# Reading an antibody interface through its edits

The starting design is an antibody Fv modelled against a DUF4240 domain-containing protein from Streptosporangiales. Its heavy chain rests on target Y113 and the loop around P142, while its light chain meets the helix carrying target Y101, F105 and Y109. Both chains reach the acidic target residue E148.

Target sequence: MSTWPTWDEWLLTLDPERRAAALALRDRFAALGDAEPEAAARSEVMEDVPQLARYLVLRRLWANGMSWTPEKVSQVPAARRLVEGGADPADVTRAMNAAAYDAVFAALYAISYGADPEEEDAALPGWCLLETTPEGELTGRPLGALHEDILTLDPSGRDGADLWA

Starting design: VH: QVQLVQSGAEVKKPGASVKVSCKASGYTFTKYYMHWVRQAPGQGLEWMGYIENHFGFLKYNEKFKGKATMTSDTSASTAYMELSSLRSDDTAVYYCARSKGQPMKSMAYWGQGTTVTVSS VL: DIVMTQSPSTLSASVGDRVTITCKASQSIKDFLAWYQQKPGKAPKLLISDAKTLQSGVPSRFSGSGSGTEFTLTISSLQPDDFATYFCQQGYRKPRTFGQGTKLEIK

Computed backbone of the complex, before any changes:
């Protein structure tokens, strides 16, 4: 017997306001192309985690940061020289996307959490990424460790496998 | 001086629940994550998840989603981990642990462990 | 999940020996690797973070090396206090995963 109810069973346990919010979130994840919109919405409602904000950030980084194509690669002089010298354009493209992934990881690791751990006893400033409402008001929910979930939100659904193919 | 003191050993029957506590002292509780790690008898270590006490962010190992529930009480500087629908293979030592510095890398401070035994 | 594989599973050695324990990751984890020591009935103790960084209070006979997928813990001259089980752990991706452990026994 499963201890975890189905989506429909779980919805019936919610009061009407929370049920409406869960359905709205599911629909927004689906409209944005999430592979598992019910699971994402349920996680946000039950765990009070800003899964929608996290999704938006990570998918933009995939779309704009890890989006080299052979066409874009040909516009980079060093990459063009490699291809003109006989390198496989697909391999050059994968290498550039793998490097882009590493840069995105490092940036998210640095930005997501505050001061360097080795300086925790110093009077140093901290920082974090926080969710806002559409009106720009802070909700109080942190985006958390985004770097851990980059590959999970690969638009291909292959969990970043293409980066090292 | 960082200390993590866990609640005492528990003996439970299958189907029951157990809630393990981890009281923290010697640091600002809300500035650090609390991890939970289990170790079945004679086995290795398994990461269960963490709770971020700064703003309340949670992450679970998918293996334990639905089995484990992590919470905290910031006014008491105490983290909790509850296991539901216990089975004999939930028999293990359960540790709380805190990272040193950057919240996600290494667990520098550990509680003494809480033995949970599930037997009929 | 990233699988961490340690070798050997058991190692017999004498006081004064140099020993090496290896840890292999199923995919690159850069330098996001920690080493822990665990004695019977005790919680794990962090020895090395970020593959190579020795933690405060850990004797200098312990060292870590490696990056990417292969990592090594070395004890340059075994002391009686070093007989324990050693675990590696990756912190690169969720879920965090540990190696199966290497038990270091007195010969």
């Amino acid at each position: 017997m499963s201890t975890w109810p189905t989506w429909d069973e779980w919805l019936l346990t919610l009061d009407p306001e929370r049920r409406a919010a869960a359905l709205a979130l599911r629909d927004r994840f689906a409209a944005l192309g999430d592979a598992e919109p019910e699971a994402a919405a349920r996680s946000e409602v039950m765990e009070d985690v800003p899964q929608l904000a996290r999704y938006l950030v990570l998918r933009r980084l995939w779309a704009n940061g890890m989006s080299w194509t052979p066409e874009k690669v040909s516009q980079v002089p060093a990459a063009r020289r490699l291809v003109e010298g006989g390198a496989d354009p697909a391999d050059v493209t994968r290498a550039m996307n793998a490097a882009a992934y590493d840069a995105v990881f490092a940036a998210l690791y640095a930005i997501s959490y505050g001061a360097d751990p080795e300086e925790e006893d110093a009077a140093l400033p901290g920082w974090c990424l926080l969710e806002t409402t559409p009106e720009g008001e802070l909700t109080g929910r942190p985006l958390g460790a985004l770097h851990e979930d980059i590959l999970t939100l690969d638009p291909s659904g292959r969990d970043g496998a293409d980066l090292w193919a | 001086q960082v200390q993590l003191v866990q609640s005492g050993a528990e003996v439970k029957k299958p189907g029951a629940s157990v809630k393990v506590s981890c009281k923290a002292s010697g640091y600002t509780f809300t500035k650090y994550y609390m991890h939970w790690v289990r170790q079945a008898p004679g086995q290795g270590l398994e990461w269960m998840g963490y709770i971020e006490n700064h703003f309340g962010f949670l992450k679970y190992n998918e293996k334990f989603k639905g089995k484990a529930t992590m919470t905290s009480d910031t006014s008491a500087s105490t983290a909790y981990m509850e296991l539901s629908s216990l089975r004999s293979d939930d028999t293990a030592v359960y540790y709380c642990a805190r990272s040193k510095g950057q919240p996600m890398k290494s667990m520098a401070y550990w509680g003494q462990g809480t033995t949970v035994t599930v037997s009929s | 999940d990233i699988v961490m594989t340690q070798s050997p599973s058991t190692l017999s050695a004498s006081v004064g020996d140099r020993v090496t324990i290896t840890c292999k990751a199923s995919q690159s984890i850069k330098d996001f690797l920690a080493w822990y020591q665990q004695k019977p009935g005790k919680a794990p103790k962090l020895l090395i973070s970020d593959a190579k960084t020795l933690q405060s209070g850990v004797p200098s006979r312990f060292s870590g090396s490696g990056s990417g997928t292969e990592f090594t813990l070395t004890i340059s001259s075994l002391q009686p206090d070093d007989f324990a089980t050693y675990f590696c752990q990756q912190g690169y991706r969720k879920p965090r995963t540990f190696g199966q452990g290497t038990k270091l026994e007195i010969k």

All structures here, and every gain, loss or tie, are computational predictions rather than measurements. Each candidate is compared with the best design so far, called the template. Numbering is sequential along each chain.

## 1. Heavy M104K

Heavy M104, in CDR-H3, lies against target Y113, A145, H147 and E148. What happens when it becomes lysine?

The candidate comes out behind in the prediction and has no reliable pose. Although an acid is nearby, the cost of partly burying a charge probably outweighs any attraction.

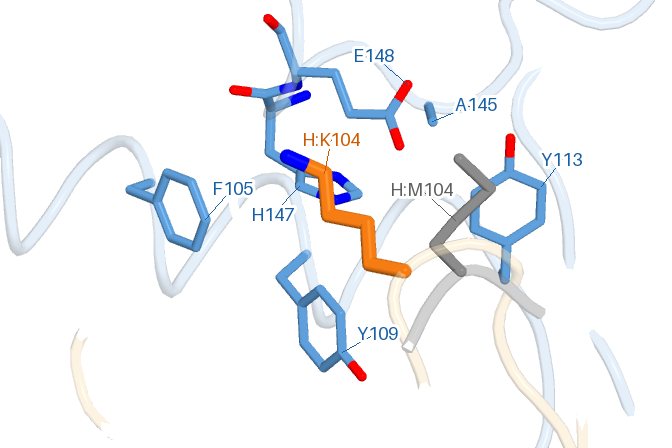
Heavy M104K laid onto the template's pose near target Y113, A145, H147 and E148, with the old side chain gray, the new one orange and target residues blue. Dashes in these pictures mark polar contacts in a single prediction; the text follows the consensus of the predictions, so the two can differ.

## 2. Heavy G101Y

In the same loop, heavy G101 only grazes target P117. How does a tyrosine fare here?

It comes out behind, with no dependable placement on the target. The ring may lack room, or CDR-H3 may need a backbone shape that glycine adopts more easily.

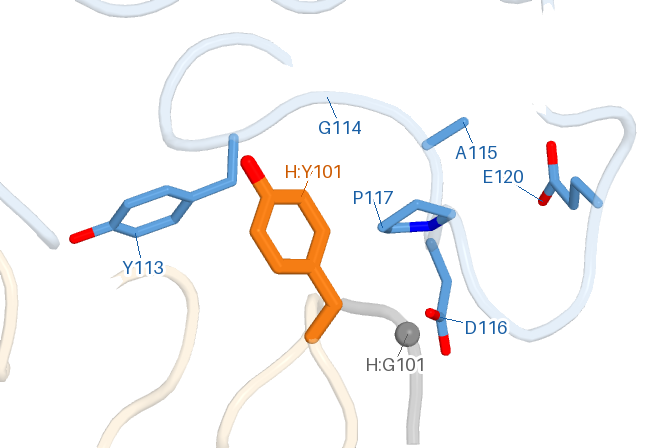
Heavy G101Y beside the target stretch from Y113 to P117.

## 3. Heavy F57V

Heavy F57, in CDR-H2, rests on target V49, R54 and G144. What does a swap to valine do?

The prediction puts the candidate behind and leaves its pose uncertain. Valine is still hydrophobic, but likely too short to span the surface that the ring covers.

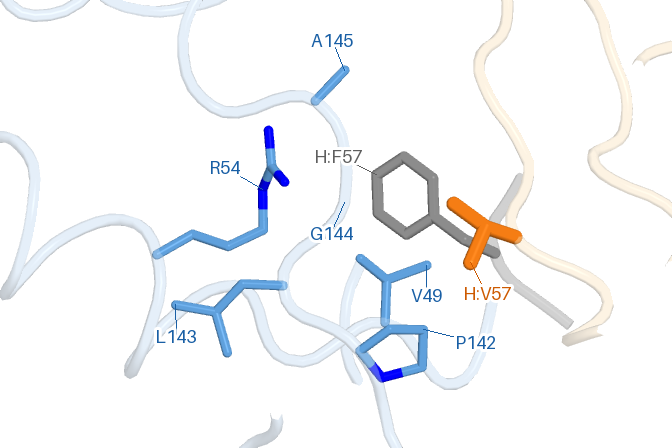
Heavy F57V with target V49, R54 and P142 through A145.

## 4. Heavy K59W

Heavy K59 forms salt bridges with target E148 and D149 and hydrogen-bonds to the backbone of A145, while sitting near the like charge of target R54. How does tryptophan compare?

Tryptophan comes out behind, and no trustworthy pose emerges. Pairing with the acids is presumably worth more than relief from the neighboring positive charge, and the added bulk may also be hard to fit.

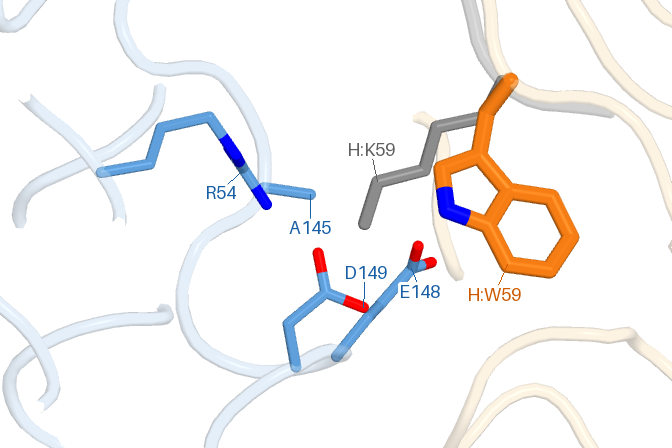
Heavy K59W laid onto the template's pose among target R54, A145, E148 and D149.

## 5. Heavy Y50E and heavy F55A

Heavy Y50 brushes target Y113, A145 and E148, and heavy F55 covers target C128, L130 and P142. What follows when these CDR-H2 rings become glutamate and alanine?

The pair falls behind in the prediction, without a settled pose. Glutamate may be repelled by target E148, and alanine may leave a hydrophobic patch bare, but their effects cannot be separated.

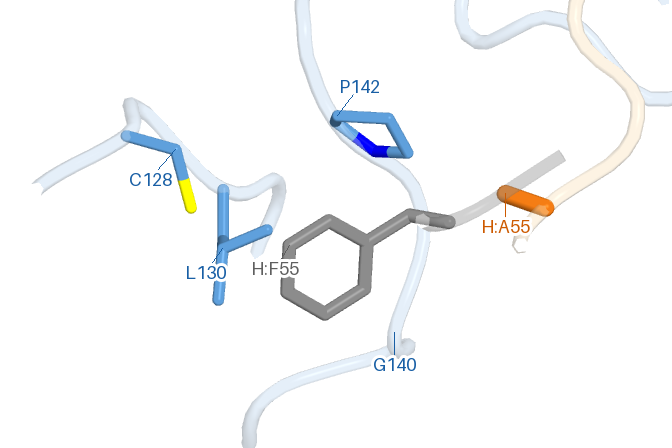
Heavy F55A laid onto the template's pose by target C128, L130, G140 and P142.

## 6. Light K94S

Light K94, in CDR-L3, makes only glancing contact with target E148 and D149. Where does serine leave the design?

It comes out ahead in the prediction, and light K94S enters the template. The serine hydrogen-bonds to target E148. A short side chain that meets the acid directly seems to serve better than a flexible lysine that merely lies near it.

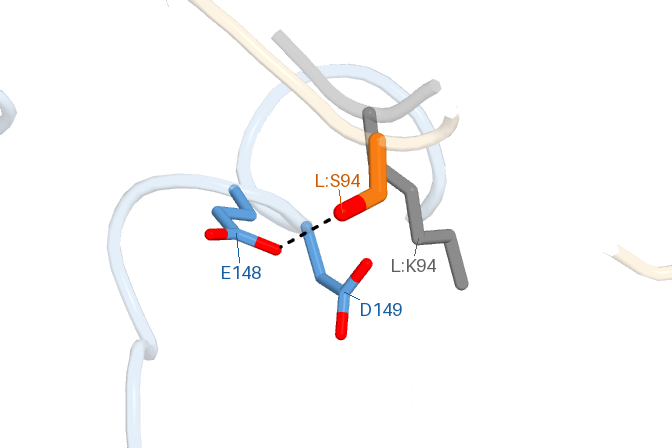
Light K94S next to target E148 and D149.

## 7. Heavy F55R and light F32I

Heavy F55 now touches target C128 and P142, while light F32, in CDR-L1, lies against target F105 and Y109. How do arginine and isoleucine do in their places?

This candidate lands far behind and cannot be placed with confidence. One edit brings charge to a nonpolar patch, and the other removes a ring from an aromatic cluster. Either could be costly.

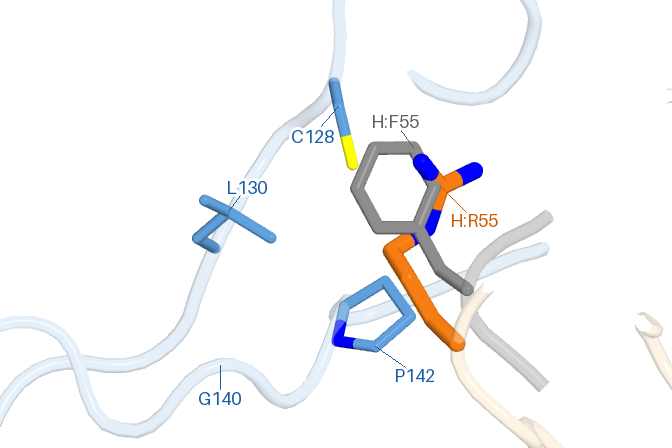
Heavy F55R with target C128, L130, G140 and P142.

## 8. Light Y92F and light R96S

Light Y92 hydrogen-bonds to target Y101 and leans on both Y101 and F105. Light R96 forms a salt bridge with target E148. What is the effect of trimming them to phenylalanine and serine?

The candidate comes out behind. Light F92 keeps the ring contacts but loses the hydrogen bond, and light S96 has no lasting contact with the target. Heavy M104 gains a contact with target E148, apparently too little to offset the polar interactions lost.

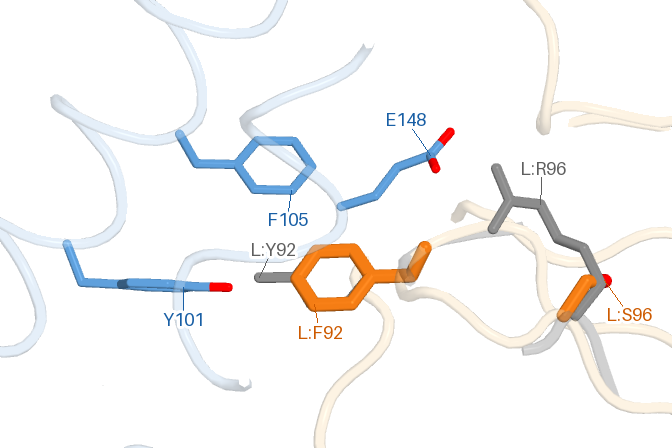
Light Y92F and R96S with target Y101, F105 and E148.

## 9. Heavy F57P

In the current template, heavy F57 spans target V49, R54, L143 and G144. What does proline make of this site?

Proline ends up behind in the prediction and holds no consistent contact with the target. It may also strain the loop, but together with the valine result it suggests that this position needs reach and a broad face.

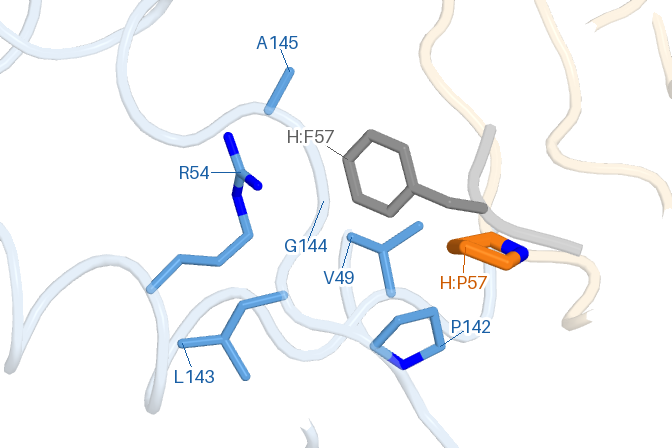
Heavy F57P near target V49, R54, L143 and G144.

## 10. Heavy R98Y and light F32I

Heavy R98, at the base of CDR-H3, pairs with target E118, and light F32 sits against target F105 and Y109. What if they become tyrosine and isoleucine?

The prediction places this candidate far behind, with no reliable pose. Losing the salt bridge, the aromatic packing or both could explain it. Light F32I also appears in candidate 7, which makes it a suspect, though neither candidate isolates it.

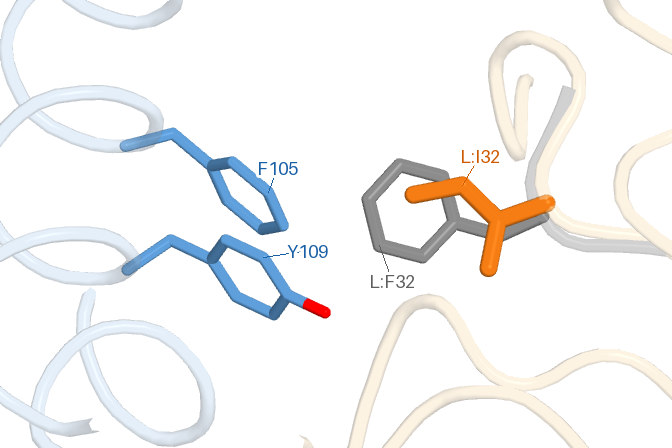
Light F32I laid onto the template's pose beside target F105 and Y109.

## 11. Heavy P103A and light R96Y

Heavy P103 rests against target Y113, and light R96 pairs with target E148. How does the design respond to alanine and tyrosine there?

It comes out far behind, and its pose is unresolved. Alanine may loosen CDR-H3, while tyrosine puts a neutral ring where a positive charge meets an acid. How much each edit contributes is unknown.

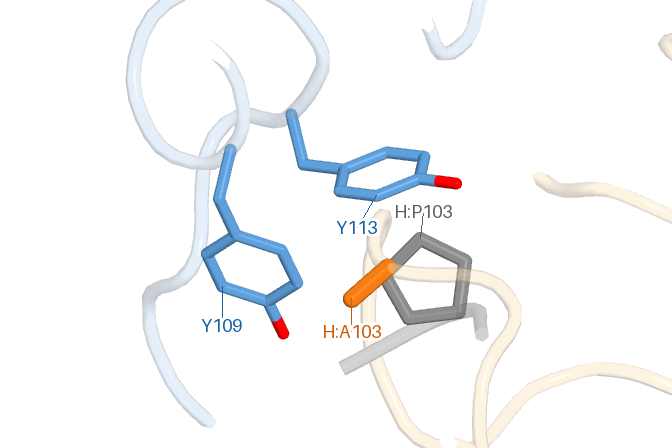
Heavy P103A with target Y109 and Y113.

## 12. Heavy Q102K

Heavy Q102 touches target Y109 in the starting design but lies against target D116 in the template. What does lysine do here?

The candidate comes out ahead in the prediction, so heavy Q102K is carried forward. Heavy K102 makes a backbone hydrogen bond with target D116 and contacts P117. Nearby, heavy Y32 meets target E118 and heavy P103 meets target D116. No new salt bridge appears, so the gain may reflect closer seating against this acidic loop, perhaps helped by general charge attraction.

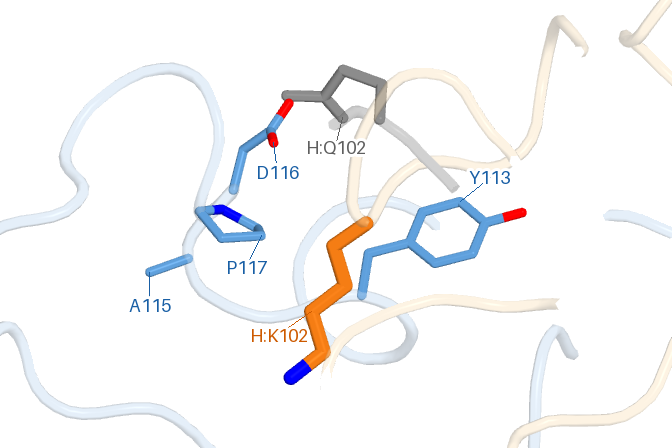
Heavy Q102K near target Y113, A115, D116 and P117, with the old binder laid onto the new pose.

## 13. Heavy F55Y and heavy M104P

Heavy F55 contacts target C128 and P142, and heavy M104 now leans on target Y113. How does a pairing of tyrosine and proline compare?

It moves ahead, and both edits join the template. Heavy Y55 covers target L130 as well as C128 and P142, while heavy P104 stays on target Y113.

Heavy F57 trades target L143 for A145, heavy K59 regains its salt bridge with target E148, and heavy K105 hydrogen-bonds to target Y109. Heavy P103 lets go of target D116. Tyrosine preserves the aromatic face and proline may stiffen CDR-H3 without adding charge, but neither can be credited alone.

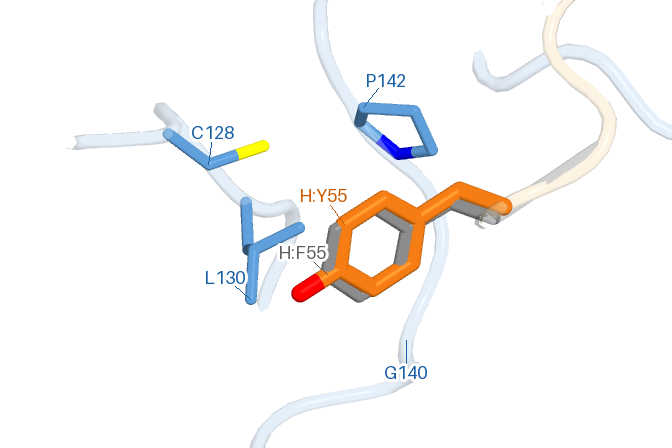
Heavy F55Y with target C128, L130, G140 and P142.

## 14. Light Q27R

Light Q27, in CDR-L1, skims target L151 and W164. What comes of putting arginine there?

The candidate comes out about level, and the template stays as it is. Light R27 forms a salt bridge with target D159 and a hydrogen bond to its backbone, while heavy K65 loses a backbone hydrogen bond with target W4. These changes may cancel, or a charge pair at the rim may simply add little.

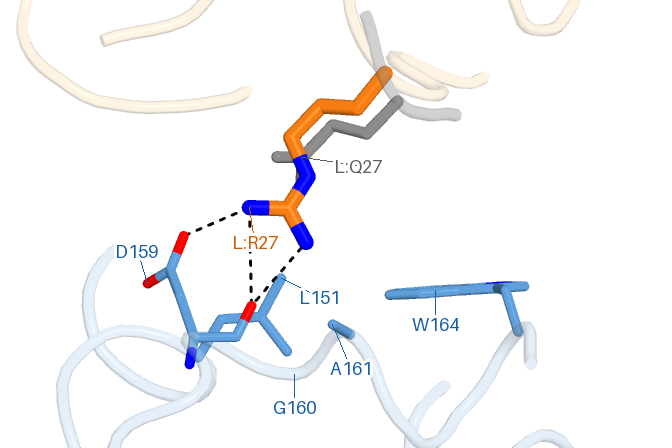
Light Q27R near target L151, D159 and W164.

## 15. Heavy Y50H

Heavy Y50 now presses against target E148 and hydrogen-bonds to it. How does histidine perform in that role?

Histidine comes out behind in the prediction. It keeps no stable target contact, heavy F57 loses target R54 and A145, and heavy L58 loses target E47. The smaller ring probably cannot reach the acid, and the rest of CDR-H2 seems to sit less snugly as a result.

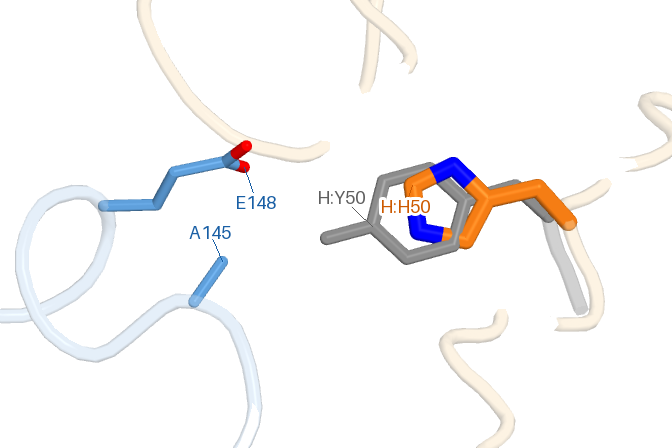
Heavy Y50H beside target A145 and E148.

## 16. Light S94D

Light S94 engages target E148 through both side-chain and backbone hydrogen bonds. What happens with aspartate?

The design drops far behind in the prediction. Those bonds vanish, and light D94 sits close to the negative charges of target E148 and D149. Heavy F57 also shifts from target A145 to L143. Repulsion on top of lost hydrogen bonds is the likely cause, and neutral serine outranks both charged residues tried here.

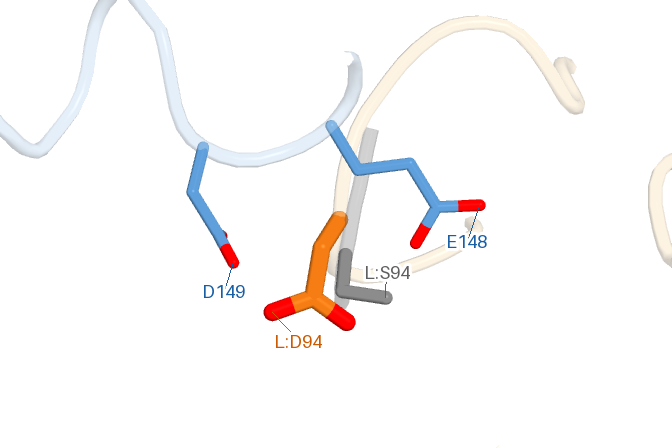
Light S94D next to target E148 and D149.

## 17. Light Y92W and light R96K

Light Y92 hydrogen-bonds to target Y101 and rests on F105, while light R96 bridges to target E148. Where do tryptophan and lysine place the design?

It finishes roughly even with the template, and neither edit is kept. Light W92 retains the hydrogen bond and touches both target rings, and light K96 retains the salt bridge. Light Q27 gains contact with target W164, while light S94 loses its backbone bond with target E148. Unlike candidate 8, this pair preserves the polar chemistry at both sites, which may be why it is tolerated.

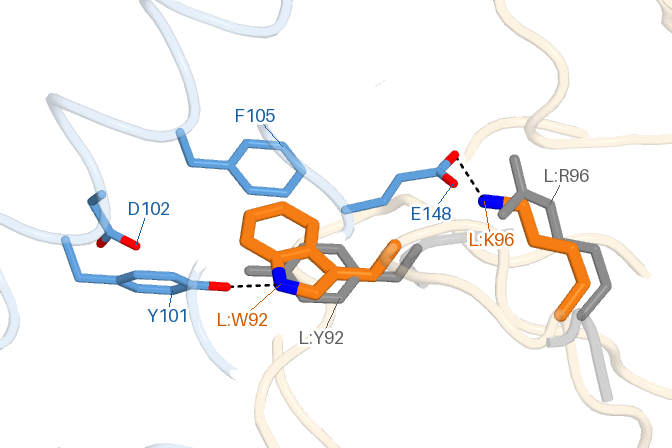
Light Y92W and R96K with target Y101, D102, F105 and E148.

## The final design

Candidate 13 is the best overall, carrying light K94S with heavy F55Y, Q102K and M104P. It comes out far ahead of the starting design in the prediction, and its interface is modelled with confidence.

Final design: VH: QVQLVQSGAEVKKPGASVKVSCKASGYTFTKYYMHWVRQAPGQGLEWMGYIENHYGFLKYNEKFKGKATMTSDTSASTAYMELSSLRSDDTAVYYCARSKGKPPKSMAYWGQGTTVTVSS VL: DIVMTQSPSTLSASVGDRVTITCKASQSIKDFLAWYQQKPGKAPKLLISDAKTLQSGVPSRFSGSGSGTEFTLTISSLQPDDFATYFCQQGYRSPRTFGQGTKLEIK

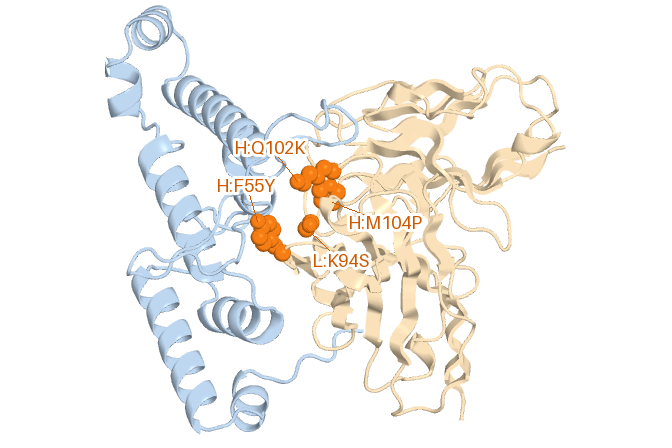
The whole final complex, with the target pale blue, the binder pale orange and side chains that differ from the start as orange spheres.

## What this target wants

The predictions favor positive charges and hydrogen-bond donors around target E148 and D149. Heavy K59 and light R96 supply the charges, heavy Y50 a long-reaching hydroxyl, and light S94 a small neutral partner. The target's acidic loop from D116 to E118 suits heavy R98 and K102.

They also favor aromatic side chains on the flanking surfaces: heavy Y55 on target C128, L130 and P142, heavy F57 across target V49, R54 and G144, and light F32 and Y92 on the target helix bearing Y101, F105 and Y109. Compact, uncharged heavy P103 and P104 join heavy Y33 against target Y113.

The clearest thing to avoid is an acid at light position 94. The predictions also go against tyrosine at heavy 101, lysine at heavy 104, tryptophan at heavy 59, and smaller side chains at heavy 50 or 57. Paired edits that strip away rings or salt bridges fare poorly, while an extra salt bridge at the rim brings no clear gain.